Client: The target is a carboxyltransferase domain-containing protein from Pseudohongiella nitratireducens.

Target sequence: MSIPEPSINFATENAILLSFAEPRLNPKAGSISADQLQMRIIDLANTLRQSPVAELLTDLVPAPGSLLIVLNDGHSARRVLKEAEQHWGSQTNTQRKSRQVEIPVYYGGEYGPDLAAVASHCGMSEQDIINCHSTACYTVSALGFMPGFAYLSGLDNRLAIPRRKTPRNRIRAGSVAIGGTSTGVYPADSPGGWHIIGHTRLSLFNPDSASPTYLQPGDQICFIPQWDEGSALP

Starting minibinder: MKKFKYVKLKIKEKNPLKILKEKSRKLFKDFPDFIKSLDLNPEFEKFYKNKIKKNGKYRQILISEDEDKIKIFEISFE

Predicted starting complex, target first:
């Protein structure tokens, strides 16, 4: 399995972005998948946090296809990059611990007002969209945007749909959505142009909780279809 | 190669949401949905304040990526 080498870009004198080549969505033999690449990026970050260079780091921020390295002092860049290169190239025996998270989702209808539009765009039935979306495995690549928002990797490319031309002013917390080649769940009310295909009652952000943000980088996500009690199915 | 834009904002104020909105011209340009979300979610104030109280500081990273650039905002609350 070939793995890409990162390009190295200094975002500031103290911040380096490692950008990894995106694998093809339909990989040929010997190509790393997008999910495999992302887990490897997360593993690199965890390894660096546990290494002697951790004392030189202010932060390590995984994102889709990239790792942002924030240094205490830019003079440390060469040493940190050397360590990162060594770890990226090695076949470490370190086992990644991944939490499995099930997110119950009410798809379609009032819960997913854009499901029909997504189905029409993709040339699939609404049920095919639901099956494709809910049977895939997703990885939380990073948290960002707002508290509790998780960037997810793993959306089947057949479900890709451009953002809405006219964004909604208020997407309800718990909305499950697709935008571009990405899917996610809004942890709080937000404007946006992603297509809403479902809704979860699971709380992804609760400031009163001991753990206010439910999802964490490295979590494995499964969307589990739900139906309201007593709902008639067509 | 993608180009990078990296902005660092440091917030040392009792009213982090108010200060974010006031200092947010760069955020509004690059992350308008985040700024609008602050108006919709007054409870984010409690989240930021609790993180500062518990840990002394809190860092939030906003990342936006398109075909030719990556925009990164680091917001540090203290």

All structures and binding changes here are computed predictions, not laboratory measurements.

What does Leu40→Thr + Lys46→Val do to the binder?

Consultant: Leu40 rests against the target's Asp189 and Ser190, and Lys46 forms a salt bridge with its Asp208. Predicted binding is unchanged. The binder docks differently, with both new residues only grazing the target, so the starting design remains the reference.

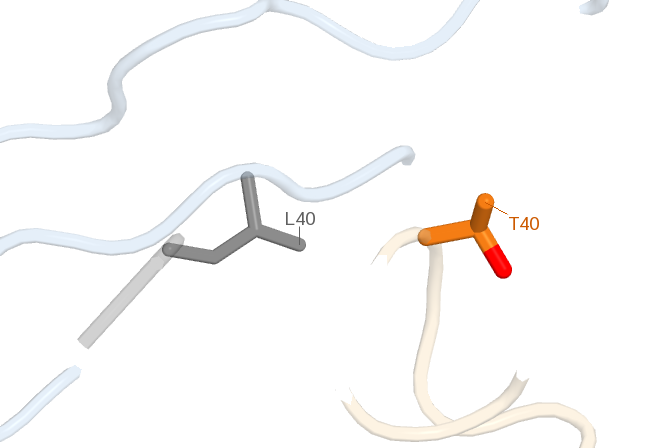
Leu40→Thr, with no target residue close enough to draw; close-ups show old side chains gray, new ones orange and target residues blue. Each close-up shows one of several predicted models, with close polar atoms joined by dashes; only those that persist from model to model count as bonds in the text.

Client: And Asp33→Ser + Lys46→Met?

Consultant: Besides Lys46, this replaces Asp33, which touches the target's Phe145 and Pro191 and pairs with its Arg163. Predicted binding again holds level. Ser33 has no lasting contact and Met46 very little, but the binder sits differently, so the salt bridges could still matter in the original arrangement.

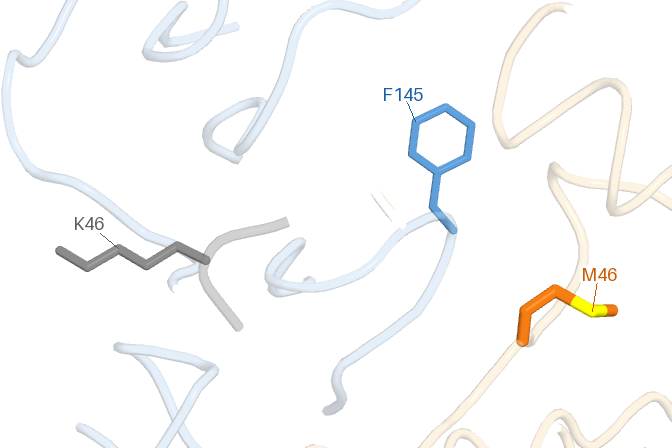
Lys46→Met, with the target's Phe145.

Client: What about Lys3→Glu + Leu27→Glu + Ile35→Val + Lys71→Gln?

Consultant: None of these has a steady target contact. The design is predicted to boost binding and becomes the reference. The new residues also stay clear, while the binder's Phe31 gains contact with the target's Phe145 and Asp33 loses its salt bridge. Any benefit is presumably indirect.

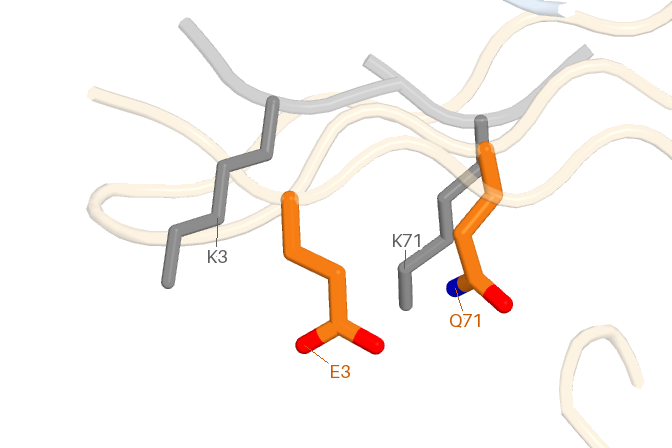
Lys3→Glu and Lys71→Gln, with no target residue near enough to draw.

Client: How does Ser37→Arg + Asn41→Gly fare?

Consultant: Ser37 brushes the target's Met146, Ser190 and Pro191, and Asn41 hydrogen-bonds to its Asp189 backbone. Predicted binding is sharply reduced, and no reliable placement emerges. Arginine may crowd the site, and glycine cannot make that side-chain bond; either could be responsible.

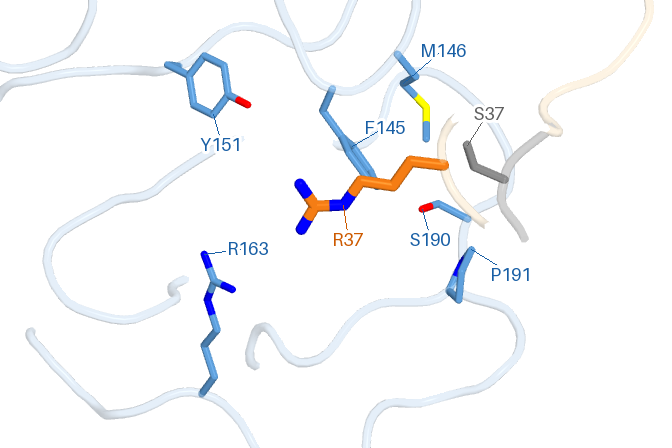
Ser37→Arg on the reference pose, with target residues including Met146, Ser190 and Pro191.

Client: And Lys36→Tyr + Lys51→Gln?

Consultant: Lys36 lies against the target's Pro191, while Lys51 has no steady partner. Predicted binding is improved, making this the reference. Tyr36 touches both Pro191 and Asn169, Gln51 skims the target's Pro212, and the binder's Lys54 bonds to the target's Ala210 backbone. Aromatic rings suit proline surfaces, which may help, though neither swap is isolated.

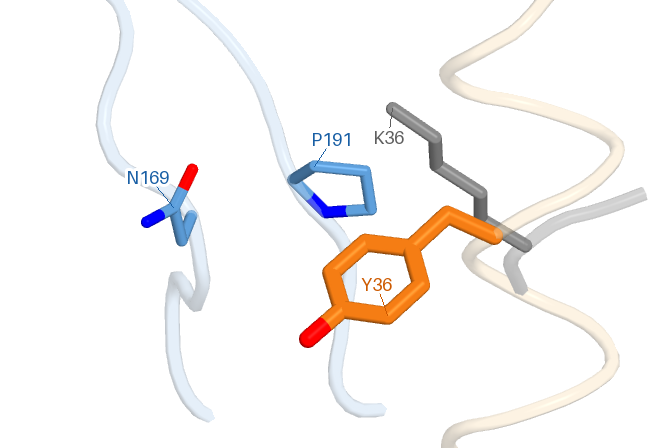
Lys36→Tyr, with the target's Asn169 and Pro191.

Client: What about Phe4→Asn + Phe34→Thr + Phe44→Met + Arg59→Ser?

Consultant: Phe4 covers a target patch including Ala11 and Leu17, and Phe34 meets the target's Phe145. Phe44 nestles among its Met146, Pro147, Ala188 and Phe205, while Arg59 pairs with its Asp59. The swaps are predicted to diminish binding greatly. The binder shifts, and Asn4 bonds to the target's Pro64 and Ser66. Met44 keeps only Met146 and Pro147, and Thr34 and Ser59 hardly reach the surface. Losing three rings and a salt bridge probably explains the drop.

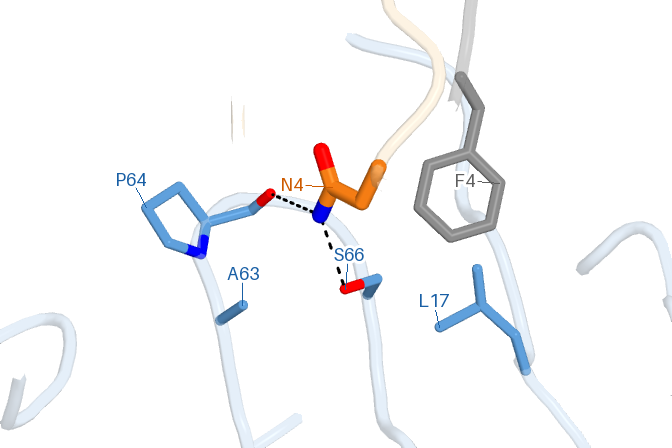
Phe4→Asn, with the target's Leu17, Ala63, Pro64 and Ser66.

Client: And Ile11→Val + Pro16→Phe?

Consultant: Neither binder residue steadily touches the target. The pair is predicted to boost binding and joins the reference. Both positions remain off the interface, but the binder's Asp30 and Asp33 now meet the target's Phe145, and Asp30 pairs with its Arg163. The Lys54 bond disappears. A subtle adjustment of the fold may be responsible.

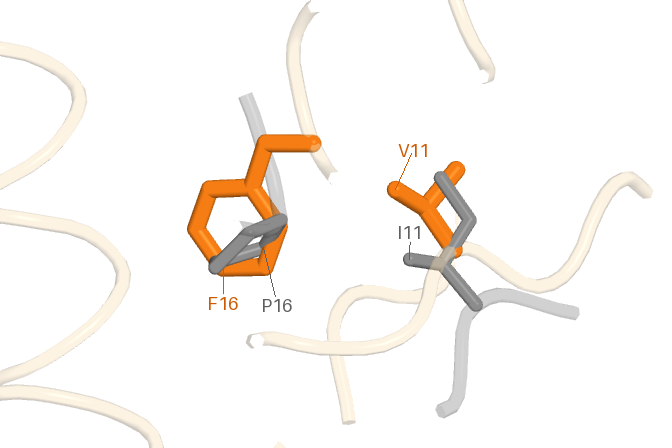
Ile11→Val and Pro16→Phe, with no target residue within drawing range.

Client: What happens with Tyr36→Leu + Phe44→His + Lys46→Ala + Tyr48→Lys?

Consultant: Tyr36 touches the target's Pro191, Phe44 its hydrophobic patch around Met146, Lys46 its Asp208 and Tyr48 its Pro147. Predicted binding is greatly reduced, leaving no dependable pose. Histidine and lysine probably suit that nonpolar surface poorly, though the four effects cannot be separated.

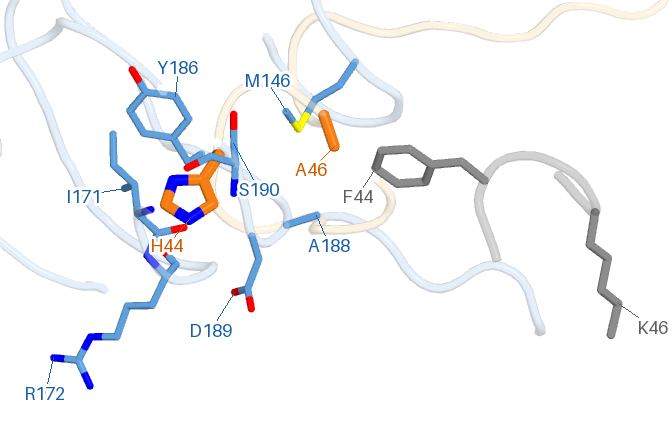
Phe44→His and Lys46→Ala on the reference pose, with target residues including Met146, Tyr186 and Ala188.

Client: And Asp30→Gln + Asp33→Ile?

Consultant: Both aspartates touch the target's Phe145; Asp30 also pairs with its Arg163, and Asp33 meets its Pro191. This is predicted to diminish binding substantially. Ile33 keeps its neighbors, but Gln30 loses contact. Although the binder's Asp66 takes over the salt bridge, this pose may prefer an acid around positions 30 and 33.

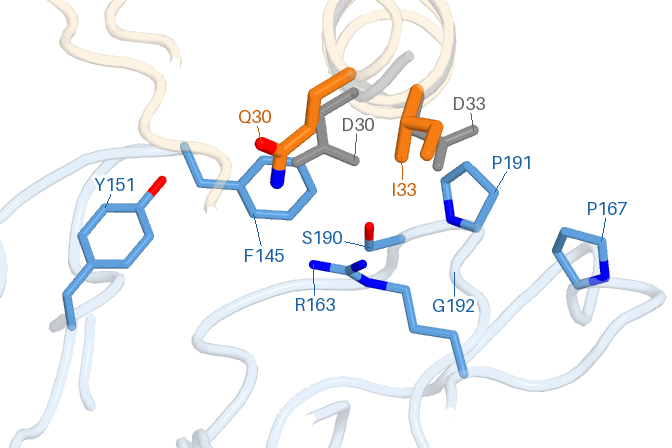
Asp30→Gln and Asp33→Ile, with target residues including Phe145, Arg163 and Pro191.

Client: How about Phe4→Met + Phe34→Met + Phe47→Leu + Ile72→Val?

Consultant: On the target, Phe4 touches Ala11, Leu17 and Leu68; Phe34 touches Phe145 and Met146; Phe47 spans Pro147, Phe205, Pro212 and Thr213; and Ile72 meets Leu68. Predicted binding is heavily reduced. Met4 loses Leu68, Leu47 trades Pro147 and Thr213 for Pro207, and Met34 and Val72 make only glancing contact. Every replacement is hydrophobic, so size and shape seem to matter too.

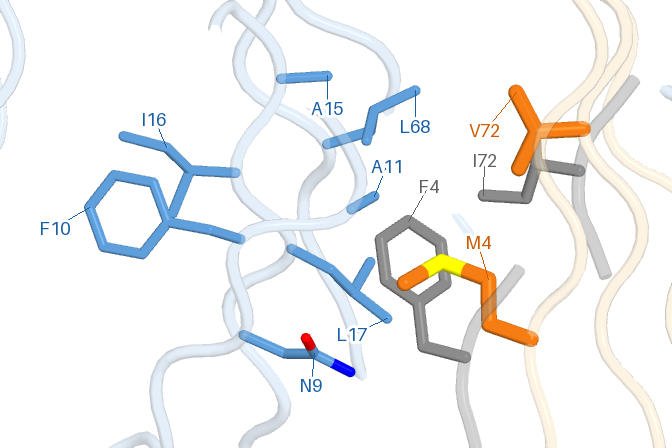
Phe4→Met and Ile72→Val, with target residues including Ala11, Leu17 and Leu68.

Client: And Leu9→Ala + Ile63→Leu?

Consultant: Leu9 has no steady target contact. Ile63 touches the target's Ala63 and Tyr151, with a backbone hydrogen bond to the latter. Predicted binding is improved, and this becomes the reference. Leu63 keeps both Tyr151 interactions and trades Ala63 for Pro64, while the binder's Arg59 gains the target's Val70. Leucine's branching may fit better, although Ala9, still off the interface, could contribute.

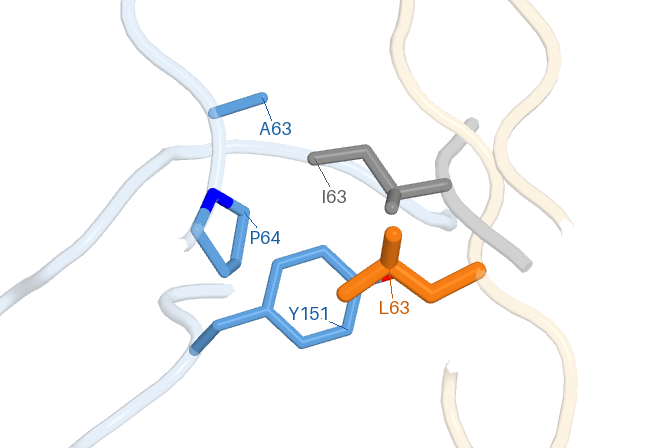
Ile63→Leu, with the target's Ala63, Pro64 and Tyr151.

Client: What does Ser37→Asp + Arg59→Tyr do?

Consultant: Ser37 grazes the target's Met146 and Pro191. Arg59 forms a salt bridge with its Asp59 and lies against its Val61 and Val70. The pair is predicted to diminish binding. Tyr59 hydrogen-bonds to Asp59 but loses Val70, and the binder's Lys57 supplies a salt bridge instead. Asp37 just brushes Pro191, and the binder's Asp33 and Phe34 lose the target's Phe145. A charge beside that nonpolar surface may be unwelcome.

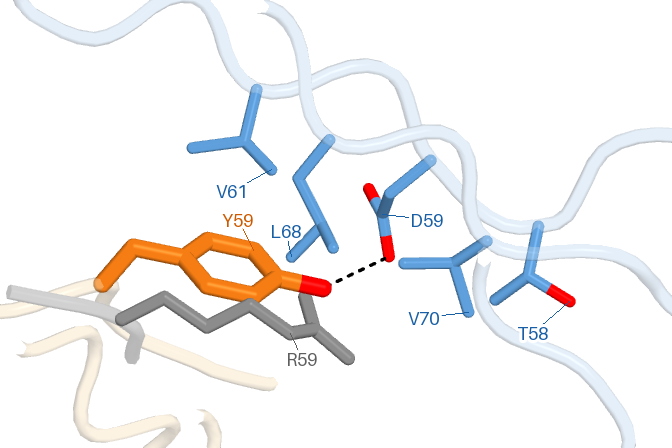
Arg59→Tyr, with target residues including Asp59, Val61 and Val70.

Client: And Lys46→Arg + Phe47→Met?

Consultant: Lys46 pairs with the target's Asp208, and Phe47 spans its patch around Phe205. Predicted binding is reduced. Arg46 preserves the salt bridge and Met47 keeps most neighbors, but the binder's Gln60 loses its bond to the target's Phe145 backbone. That loss or the missing ring may be the cause.

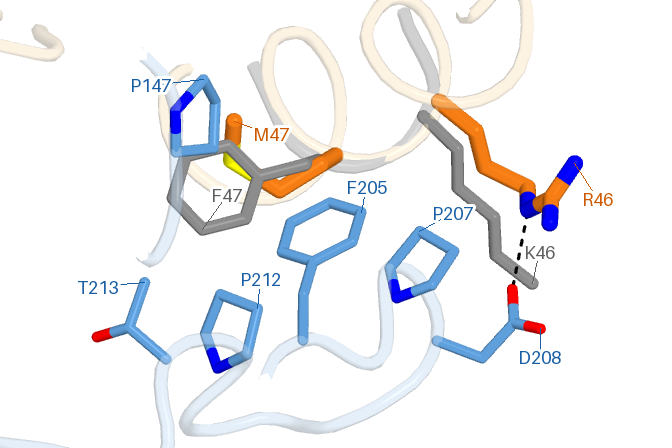
Lys46→Arg and Phe47→Met, with target residues including Pro147, Phe205 and Asp208.

Client: What about Lys2→Tyr + Gln60→Tyr?

Consultant: Lys2 forms a salt bridge with the target's Glu22, and Gln60 bonds to its Phe145 backbone. These swaps are predicted to diminish binding. Tyr2 rests on the target's Pro64 and Tyr60 finds no steady partner, apparently too little return for the lost polar contacts.

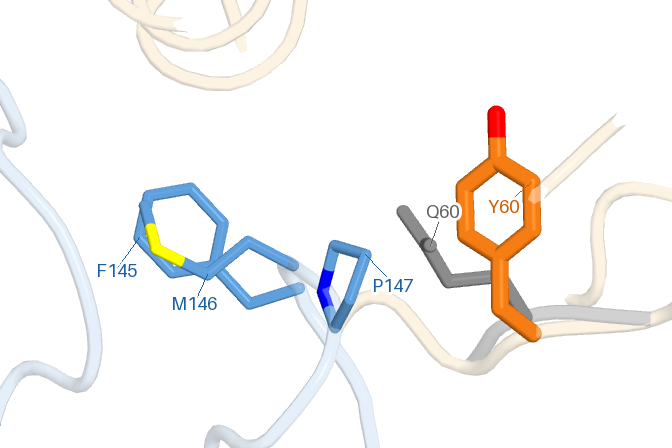
Gln60→Tyr, with the target's Phe145, Met146 and Pro147.

Client: And Lys46→Ile + Gln60→Tyr + Ile61→Lys + Leu63→Met?

Consultant: Lys46 engages the target's Asp208, Gln60 its Phe145 backbone, Ile61 its Val61, Ala63 and Phe145 backbone, and Leu63 its Pro64 and Tyr151. Predicted binding is markedly reduced. The binder shifts, and Ile46 and Tyr60 lose contact. Lys61 pairs with the target's Asp59 but gives up Ala63, and Met63 loses Pro64. The backbone bonds at binder positions 61 and 63 survive, suggesting they are not enough alone.

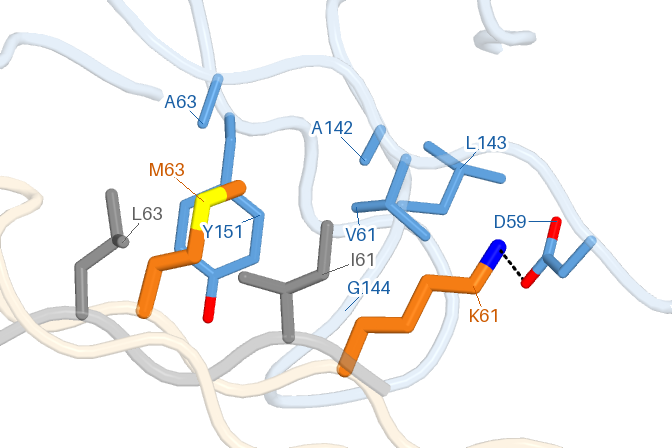
Ile61→Lys and Leu63→Met, with target residues including Asp59, Val61 and Tyr151.

Client: Which design is best overall?

Consultant: The reference completed by Leu9→Ala + Ile63→Leu, which also carries Lys3→Glu + Ile11→Val + Pro16→Phe + Leu27→Glu + Ile35→Val + Lys36→Tyr + Lys51→Gln + Lys71→Gln. Its predicted binding is greatly improved over the start, with a confidently modelled interface.

Its sequence: MKEFKYVKAKVKEKNFLKILKEKSRKEFKDFPDFVYSLDLNPEFEKFYKNQIKKNGKYRQILLSEDEDKIQIFEISFE

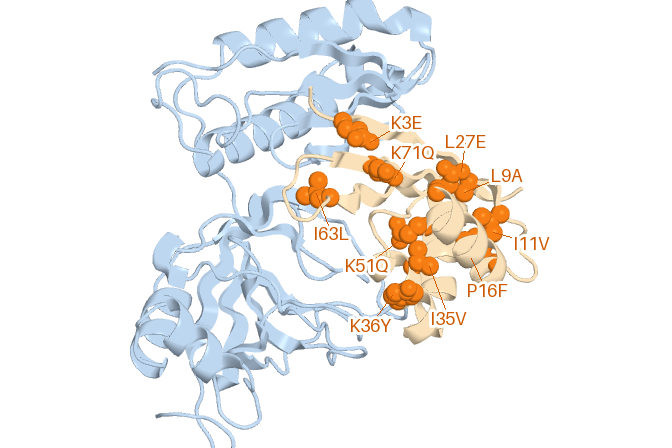
The final complex, with the target pale blue, the binder pale orange and changed side chains as orange spheres.

Client: So what does this target want?

Consultant: Because swaps come in groups, individual preferences are inferences, but the predictions favor broad aromatic coverage. That means binder Phe4 on the target's Ala11 and Leu17, Phe34 on its Phe145, Tyr36 on its Pro191, and Phe44, Phe47 and Tyr48 around its Pro147 and Phe205 patch. Branched hydrophobic residues suit binder positions 61, 63 and 72, with 61 and 63 also anchored by backbone bonds.

They also favor keeping the binder's Asn41 and Gln60 to hydrogen-bond with the target backbone, and matching charges: an acid at binder position 30 or 33 for the target's Arg163, and positive residues at 2, 46 and 59 for its Glu22, Asp208 and Asp59. They argue against replacing the interface rings, even with methionine or leucine, and against a bulky or charged residue at binder position 37.